Shaping a nanobody against a valyl-tRNA synthetase

How does a binder grip a surface that is both oily and charged? The target, a sequence from a valyl-tRNA synthetase of Betaproteobacteria, mixes hydrophobic side chains with acidic and basic ones, on helices and on loops rich in glycine and proline. Burying the oily groups releases water, but burying a charge or a backbone amide without a partner carries a cost.

The target sequence is: MTRRAAIILGALLPSLALAHGHPGTIDPASPDAWQYRLCGEMATVAIQALHDRDRGRPMKAYPDNGGPAAAIANAIARRVFEEPQISSPKKAETFGRGYCMERLQKQD

The starting nanobody is: EVQLQASGGGFVQPGGSLRLSCAASGSISSFDAMGWFRQAPGKEREFVSAIRTGGSGTSYYADSVKGRFTISRDNSKNTVYLQMNSLRAEDTATYYCAPILMFGGDPFVKYWGQGTQVTVSS

Backbone model:
Amino acid sequence: MTRRAAIILGALLPSLALAHGHPGTIDPASPDAWQYRLCGEMATVAIQALHDRDRGRPMKAYPDNGGPAAAIANAIARRVFEEPQISSPKKAETFGRGYCMERLQKQD
Amino acid sequence: EVQLQASGGGFVQPGGSLRLSCAASGSISSFDAMGWFRQAPGKEREFVSAIRTGGSGTSYYADSVKGRFTISRDNSKNTVYLQMNSLRAEDTATYYCAPILMFGGDPFVKYWGQGTQVTVSS
């Protein structure tokens, strides 16, 4: 009995990121806004993997049947576990976001 | 790159039916699902239905269309269909098909194709 009706709603993140005035922050009307949103989630994946690795916990698996977004997340987690030079939350964030952006842009 | 072509819109009386088609050119294996969204004048675009591109093809529906709309796909034609039955005036909108990446239970729409107009007039 699950009320996680989670398939919808990604479209209603009203972003105020532009209200803080940073050049290069996400423009919500940009055709690339979806990339920045998704790759923000992938930065979180990398940070979680760093915390799990450093605490001796197993790598979290992202169980979406090998779908493309889950594949990116699993690859990120694996790379963090394999690469000791990814050693701080900032390094993990930079890696996760960058890897995601590169994977999505090369597919286009 | 993937190009999407939505078609099948038109004018229909309340209670009528229409079948929309979304043909994709290019590889859809880079997406988790193909889906339909709609936008009525003065309203925000809203989710209608989606079908996963892999596996058994799990289907999803907005509550407002459950039981009336059926999504399906024909993998040999790279085409997704939306069968719309028991149409109501509130279904009047431009309908868009879109490729979807899904993560953490959220859809991420890569880009929007051209829409097809559905008008349900009383």

Each chain is numbered sequentially, with no antibody numbering scheme. All structures and binding effects described here are computed, and none has been measured.

In the starting model, the binder's CDR3 loop makes most of the contacts, with L101, F103, F108 and K110 lying against the target's helices. Each mutant is made from the running best and compared with it.

What does S30G do in the binder's CDR1? It is predicted to boost binding, and the mutant becomes the running best. Serine and glycine both just graze the target's P68 and Q107, while the binder's D106 now lies near the like-charged target E41. These contacts do not explain the gain, though glycine may let the loop bend more easily.

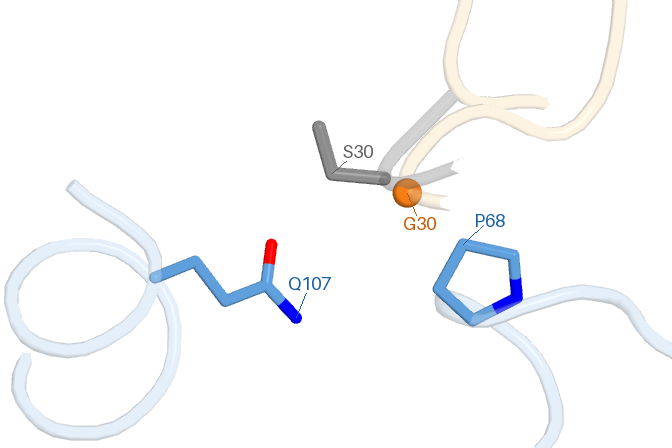
S30G beside the target's P68 and Q107, with the old side chain gray, the new one orange and target residues blue. Throughout, dashed lines are the polar contacts of just the one model drawn; only those that persist from model to model count as bonds in the text.

How does F108L fare in CDR3? This mutation is predicted to diminish binding sharply and is dropped. The phenylalanine rests against the target's R37 and L38, whereas with leucine the binder cannot be placed reliably. A broad, flat ring probably covers these side chains in a way the smaller leucine cannot.

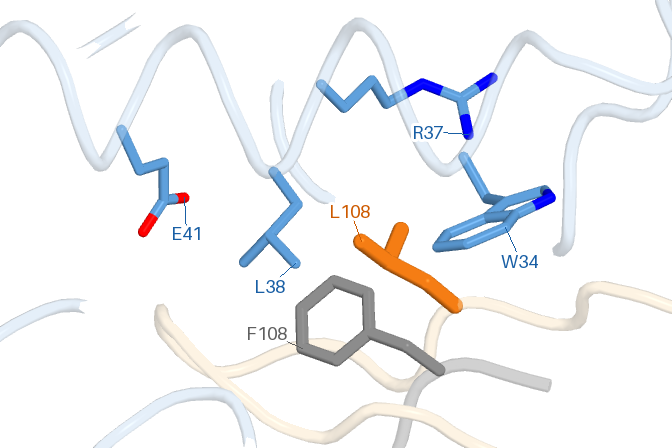
F108L with the target's W34, R37, L38 and E41.

What about P107I, one position earlier? It is predicted to boost binding greatly, giving a new running best. The proline only brushes the target's R37, but the backbone of I107 forms a hydrogen bond with it. The binder shifts, and its L101 leaves the target's L38. Removing proline's ring plausibly frees CDR3 to take a better shape.

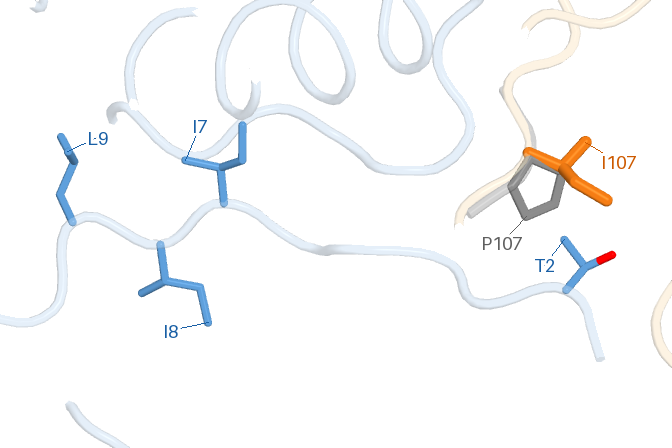
P107I with the target's T2, I7, I8 and L9.

Can lysine stand in for arginine in CDR2, as in R52K? The swap is predicted to diminish binding, so arginine stays. R52 forms a salt bridge with the target's D64, while the lysine, in a shifted complex, merely skims the target's N65 and G66. The charge is unchanged, so arginine's reach and broad hydrogen-bonding head seem to matter.

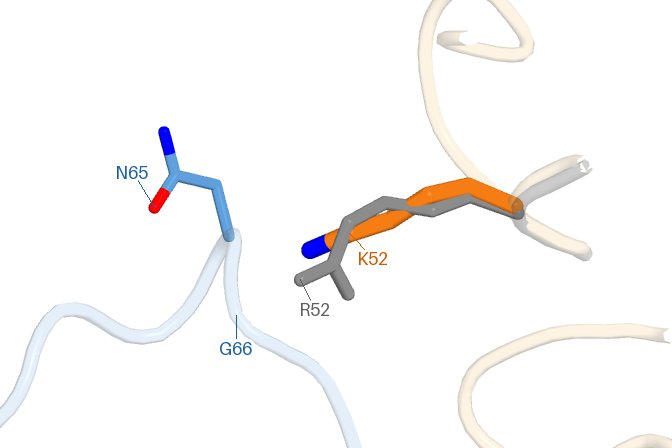
R52K near the target's N65 and G66, with the old binder laid onto the new pose.

What happens with I107F? The mutant is predicted to diminish binding and is set aside. The backbone hydrogen bond to the target's R37 survives, although the binder moves. That contact cannot account for the difference; perhaps the ring is harder to accommodate than a compact, branched side chain.

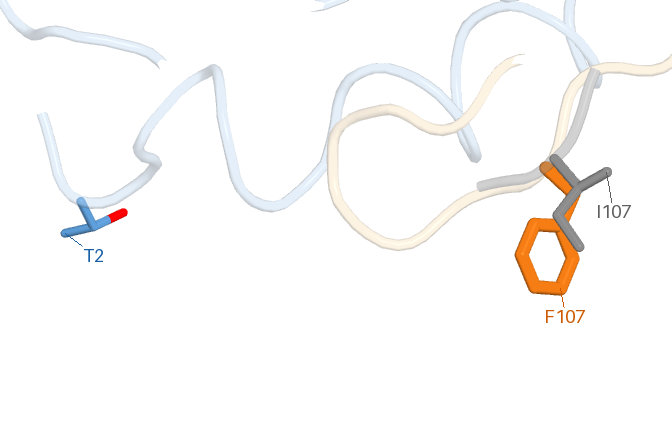
I107F with the target's T2.

Does L101I, a change of shape alone, matter in CDR3? It is predicted to diminish binding, and leucine remains. Isoleucine keeps the contacts with the target's W34 and P68 and adds L38. But as the complex rearranges, the binder's D32 loses the target's G67 and P68, and its F103 loses the target's A70. Branching next to the backbone may win local contact at the neighbors' expense.

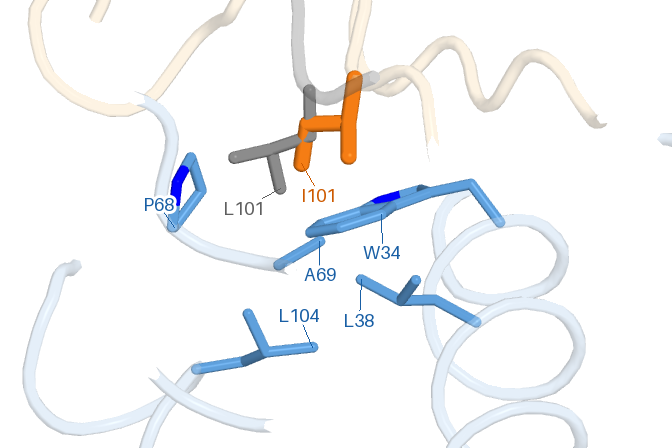
L101I among the target's W34, L38, P68, A69 and L104.

And L101F, at the same position? This one is predicted to boost binding and becomes the running best. With some movement of the binder, the ring holds the target's W34 and P68 and reaches both L38 and L104. Isoleucine also reaches L38, so the likelier advantage is that phenylalanine spans the patch out to L104 without costing its neighbors their contacts.

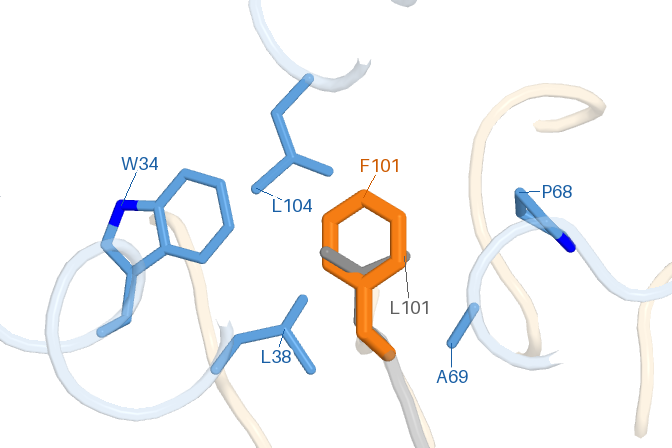
L101F among the target's W34, L38, P68, A69 and L104, with the old binder laid onto the new pose.

What follows from D106V in CDR3? The mutation is predicted to boost binding and is carried forward. The aspartate sits near the target's negative E41, whereas valine leans on the target's D27. The binder resettles: its framework residues F37 and F47 meet the target's I26 and P23 respectively, and its G105 forms a backbone-to-backbone hydrogen bond with the target's T25. The binder's F103 gives up the target's A70. Relief of charge repulsion and a new hold on this target loop probably both contribute.

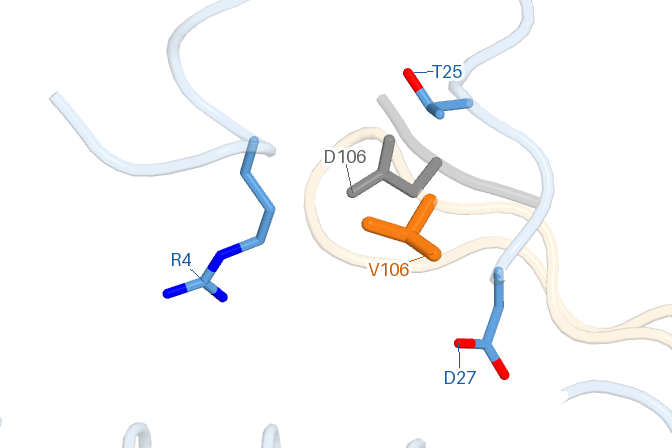
D106V with the target's R4, T25 and D27, the old binder laid onto the new pose.

What does S59R+K110R+Y111N achieve? Together these mutations are predicted to leave binding about the same, and the running best stands. The binder's position 59 has no lasting target contact either way, and 111 still only grazes the target's P31. Arginine at 110 reproduces lysine's packing on the target's W34 and its salt bridge with the target's D108. Either positive residue appears to serve, though offsetting effects cannot be excluded.

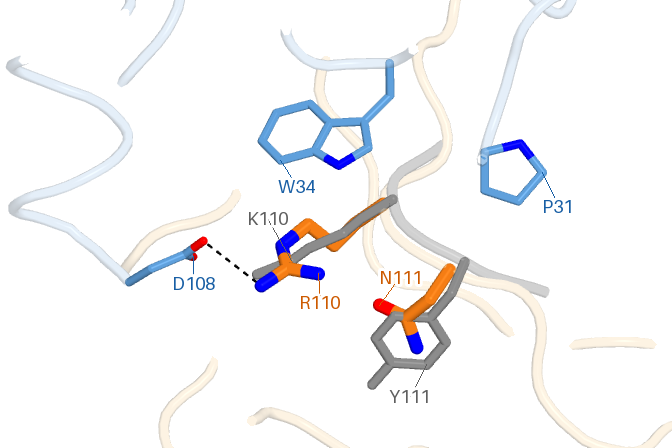
K110R and Y111N with the target's P31, W34 and D108.

What comes of G105R in CDR3? Binding is predicted to diminish greatly, so glycine is kept. The backbone hydrogen bond with the target's T25 disappears, and the arginine lies against the target's L13 in a displaced complex. The binder's F37 loses the target's I26, and its F47 and I107 lose the target's P23. The close approach to this loop may require glycine's small size or its flexibility.

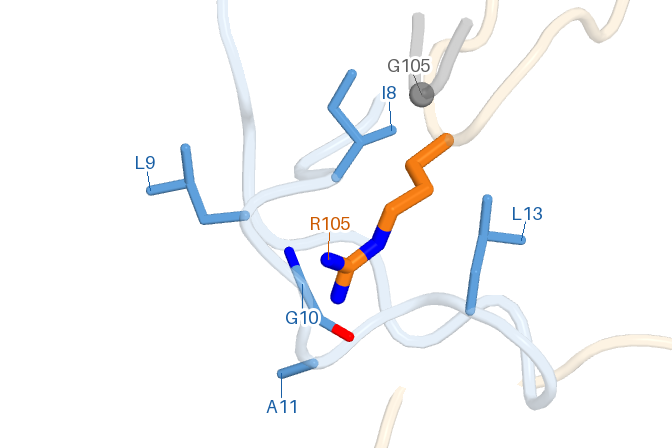
G105R with the target's I8, L9, G10, A11 and L13, the old binder laid onto the new pose.

How does R52A+S59I+F103D compare? It is predicted to diminish binding severely and is discarded. No dependable pose emerges. In the running best, R52 now rests on the target's N65, S59 has no steady partner, and F103 nestles among the target's E41, M42, V45, Y62, A69 and A73. Putting a negative charge in that largely oily pocket, beside a glutamate, is a likely cause, but the mutations are not tested separately.

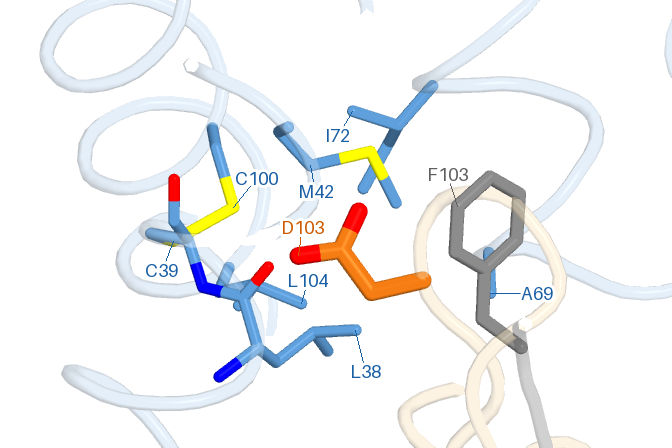
F103D with the target's L38, C39, M42, A69, I72, C100 and L104, the mutant laid onto the earlier design's pose.

What is the effect of G30Y+D32S+V109L? This combination is predicted to diminish binding steeply and is not kept. Again the model finds no convincing placement. Beforehand, the binder's G30 makes a backbone hydrogen bond to the target's Q107, and its D32 lies on the target's G67 and P68 while bonding to the backbone of A69. Its V109 touches the target's S30 and bonds to it through the backbone. All the changed residues have polar contacts to lose, so none can be singled out.

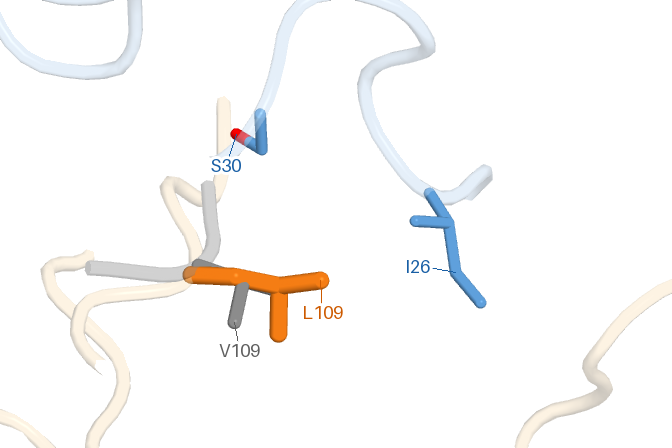
V109L near the target's I26 and S30, with the mutant laid onto the earlier design's pose.

Where does F101L+V106D+I107W lead? It is predicted to diminish binding heavily, leaving the running best unchanged. Leucine at 101 loses the target's W34 and L104, and aspartate at 106 again sits near the target's E41. I107 has come to lie along the target's P23 through I26, pairing backbones with T25 and D27; tryptophan trades all this for a backbone bond to the target's R37. The binder shifts, and the hydrogen bonds of its D32 and G105 break. Two earlier predicted gains are undone here, so tryptophan's own share is unknown.

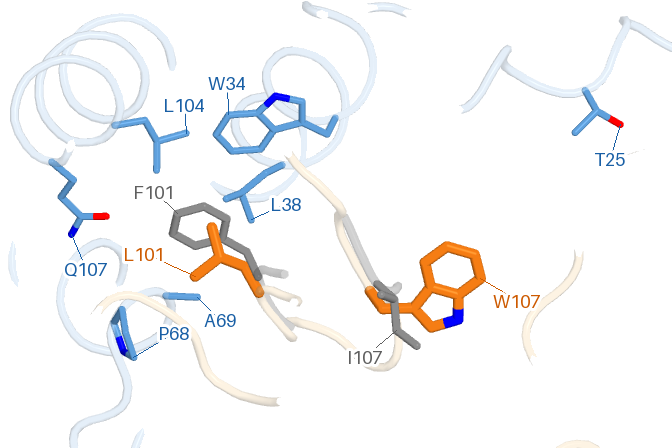
I107W and F101L with the target's T25, W34, L38, P68, A69, L104 and Q107.

What does V109Y do on its own in CDR3? It too is predicted to diminish binding greatly, and valine stays. Tyrosine loses the packing and hydrogen bond with the target's S30 and only skims the target's W34. In the altered pose, the binder's F101 and F103 gain the target's A69 and A70 respectively, but its F37, F47 and R52 lose their contacts with the target's I26, P23 and N65. The ring is probably too bulky for valine's place.

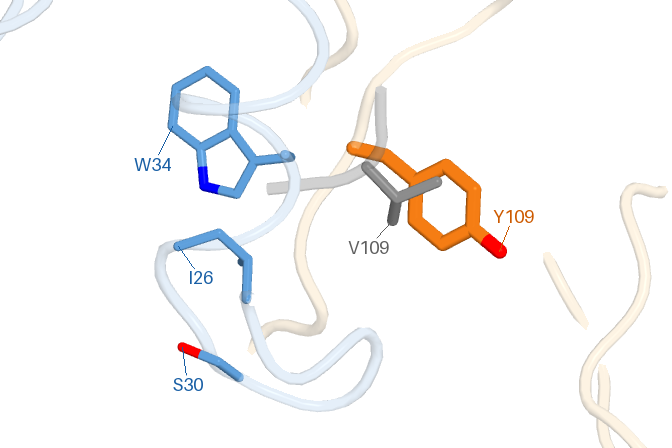
V109Y with the target's I26, S30 and W34.

What about the neighboring mutation, K110N? A large drop in binding is predicted, and lysine is retained. Asparagine still touches the target's W34 but cannot form the salt bridge with the target's D108. The complex shifts, and the binder's F47, G105 and V106 lose the target's P23, T25 and D27. Since arginine preserves the bridge in the earlier mutant, a long, positive side chain appears to be what counts.

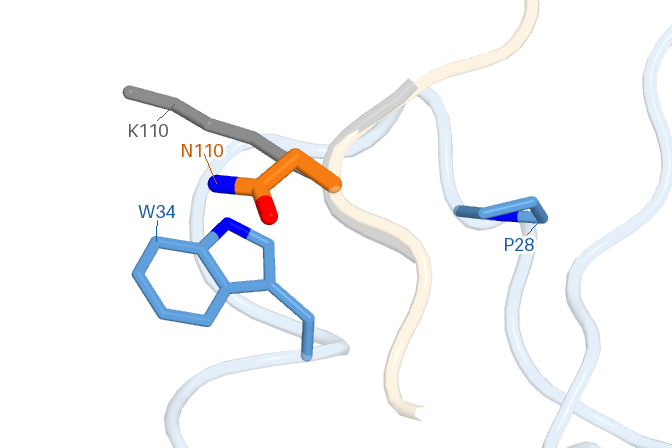
K110N with the target's P28 and W34, the old binder laid onto the new pose.

What does D32G do in CDR1? It is predicted to diminish binding drastically and is rejected. Aspartate sits against the target's G67 and P68 and hydrogen-bonds to the backbone of A69, while glycine makes only faint contact with the target's G66 through P68. Because A69 lies near the start of a helix, where backbone amides lack partners, the carboxylate may act as a cap.

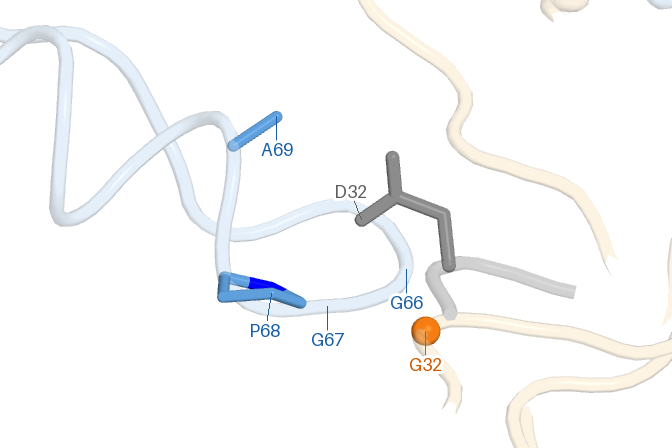
D32G beside the target's G66, G67, P68 and A69.

How does F31I+M34I+Y111I turn out? The mutant is predicted to boost binding and becomes the running best. Before and after, the binder's position 31 grazes the target's P68, 111 grazes the target's P31, and 34 has no stable target contact. The only new feature is that the binder's E1 comes near the like-charged target D108. The contacts leave the gain unexplained, and no single mutation can take the credit.

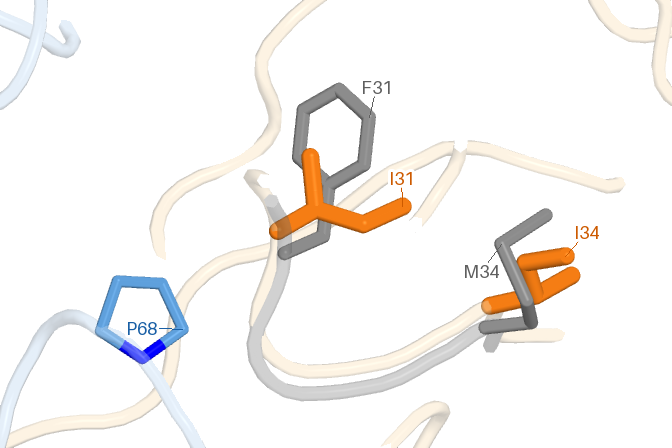
F31I and M34I with the target's P68.

That mutant is the best design overall. It carries S30G+F31I+M34I+L101F+D106V+P107I+Y111I, has a confidently modelled interface, and is predicted to bind far better than the start.

Its sequence is: EVQLQASGGGFVQPGGSLRLSCAASGSISGIDAIGWFRQAPGKEREFVSAIRTGGSGTSYYADSVKGRFTISRDNSKNTVYLQMNSLRAEDTATYYCAPIFMFGGVIFVKIWGQGTQVTVSS

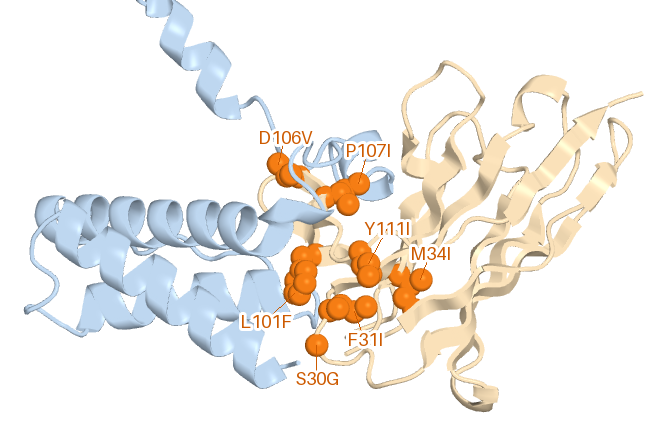
The whole final complex, with the target pale blue, the binder pale orange and the side chains that differ from the start as orange spheres.

So what does this target want from a binder? Against its helices, the predictions favor aromatic rings in CDR3: F101 across the target's W34, L38, P68 and L104, F103 in the pocket around the target's M42, V45 and Y62, and F108 over the target's R37 and L38. Along the target's stretch from P23 to S30, they favor glycine at binder position 105 and compact, branched hydrophobic residues at 106, 107 and 109. This lets the backbones pair while the binder's framework F37 and F47 add packing.

The favored polar anchors are the binder's D32 at the backbone of the target's A69, a positive residue at 110 facing the target's D108, and arginine at 52 near the target's D64 and N65. The predictions count against negative charge near the target's E41, proline at binder position 107, bulky side chains at 105, 107 or 109, and shortening the residues at 32, 108 or 110.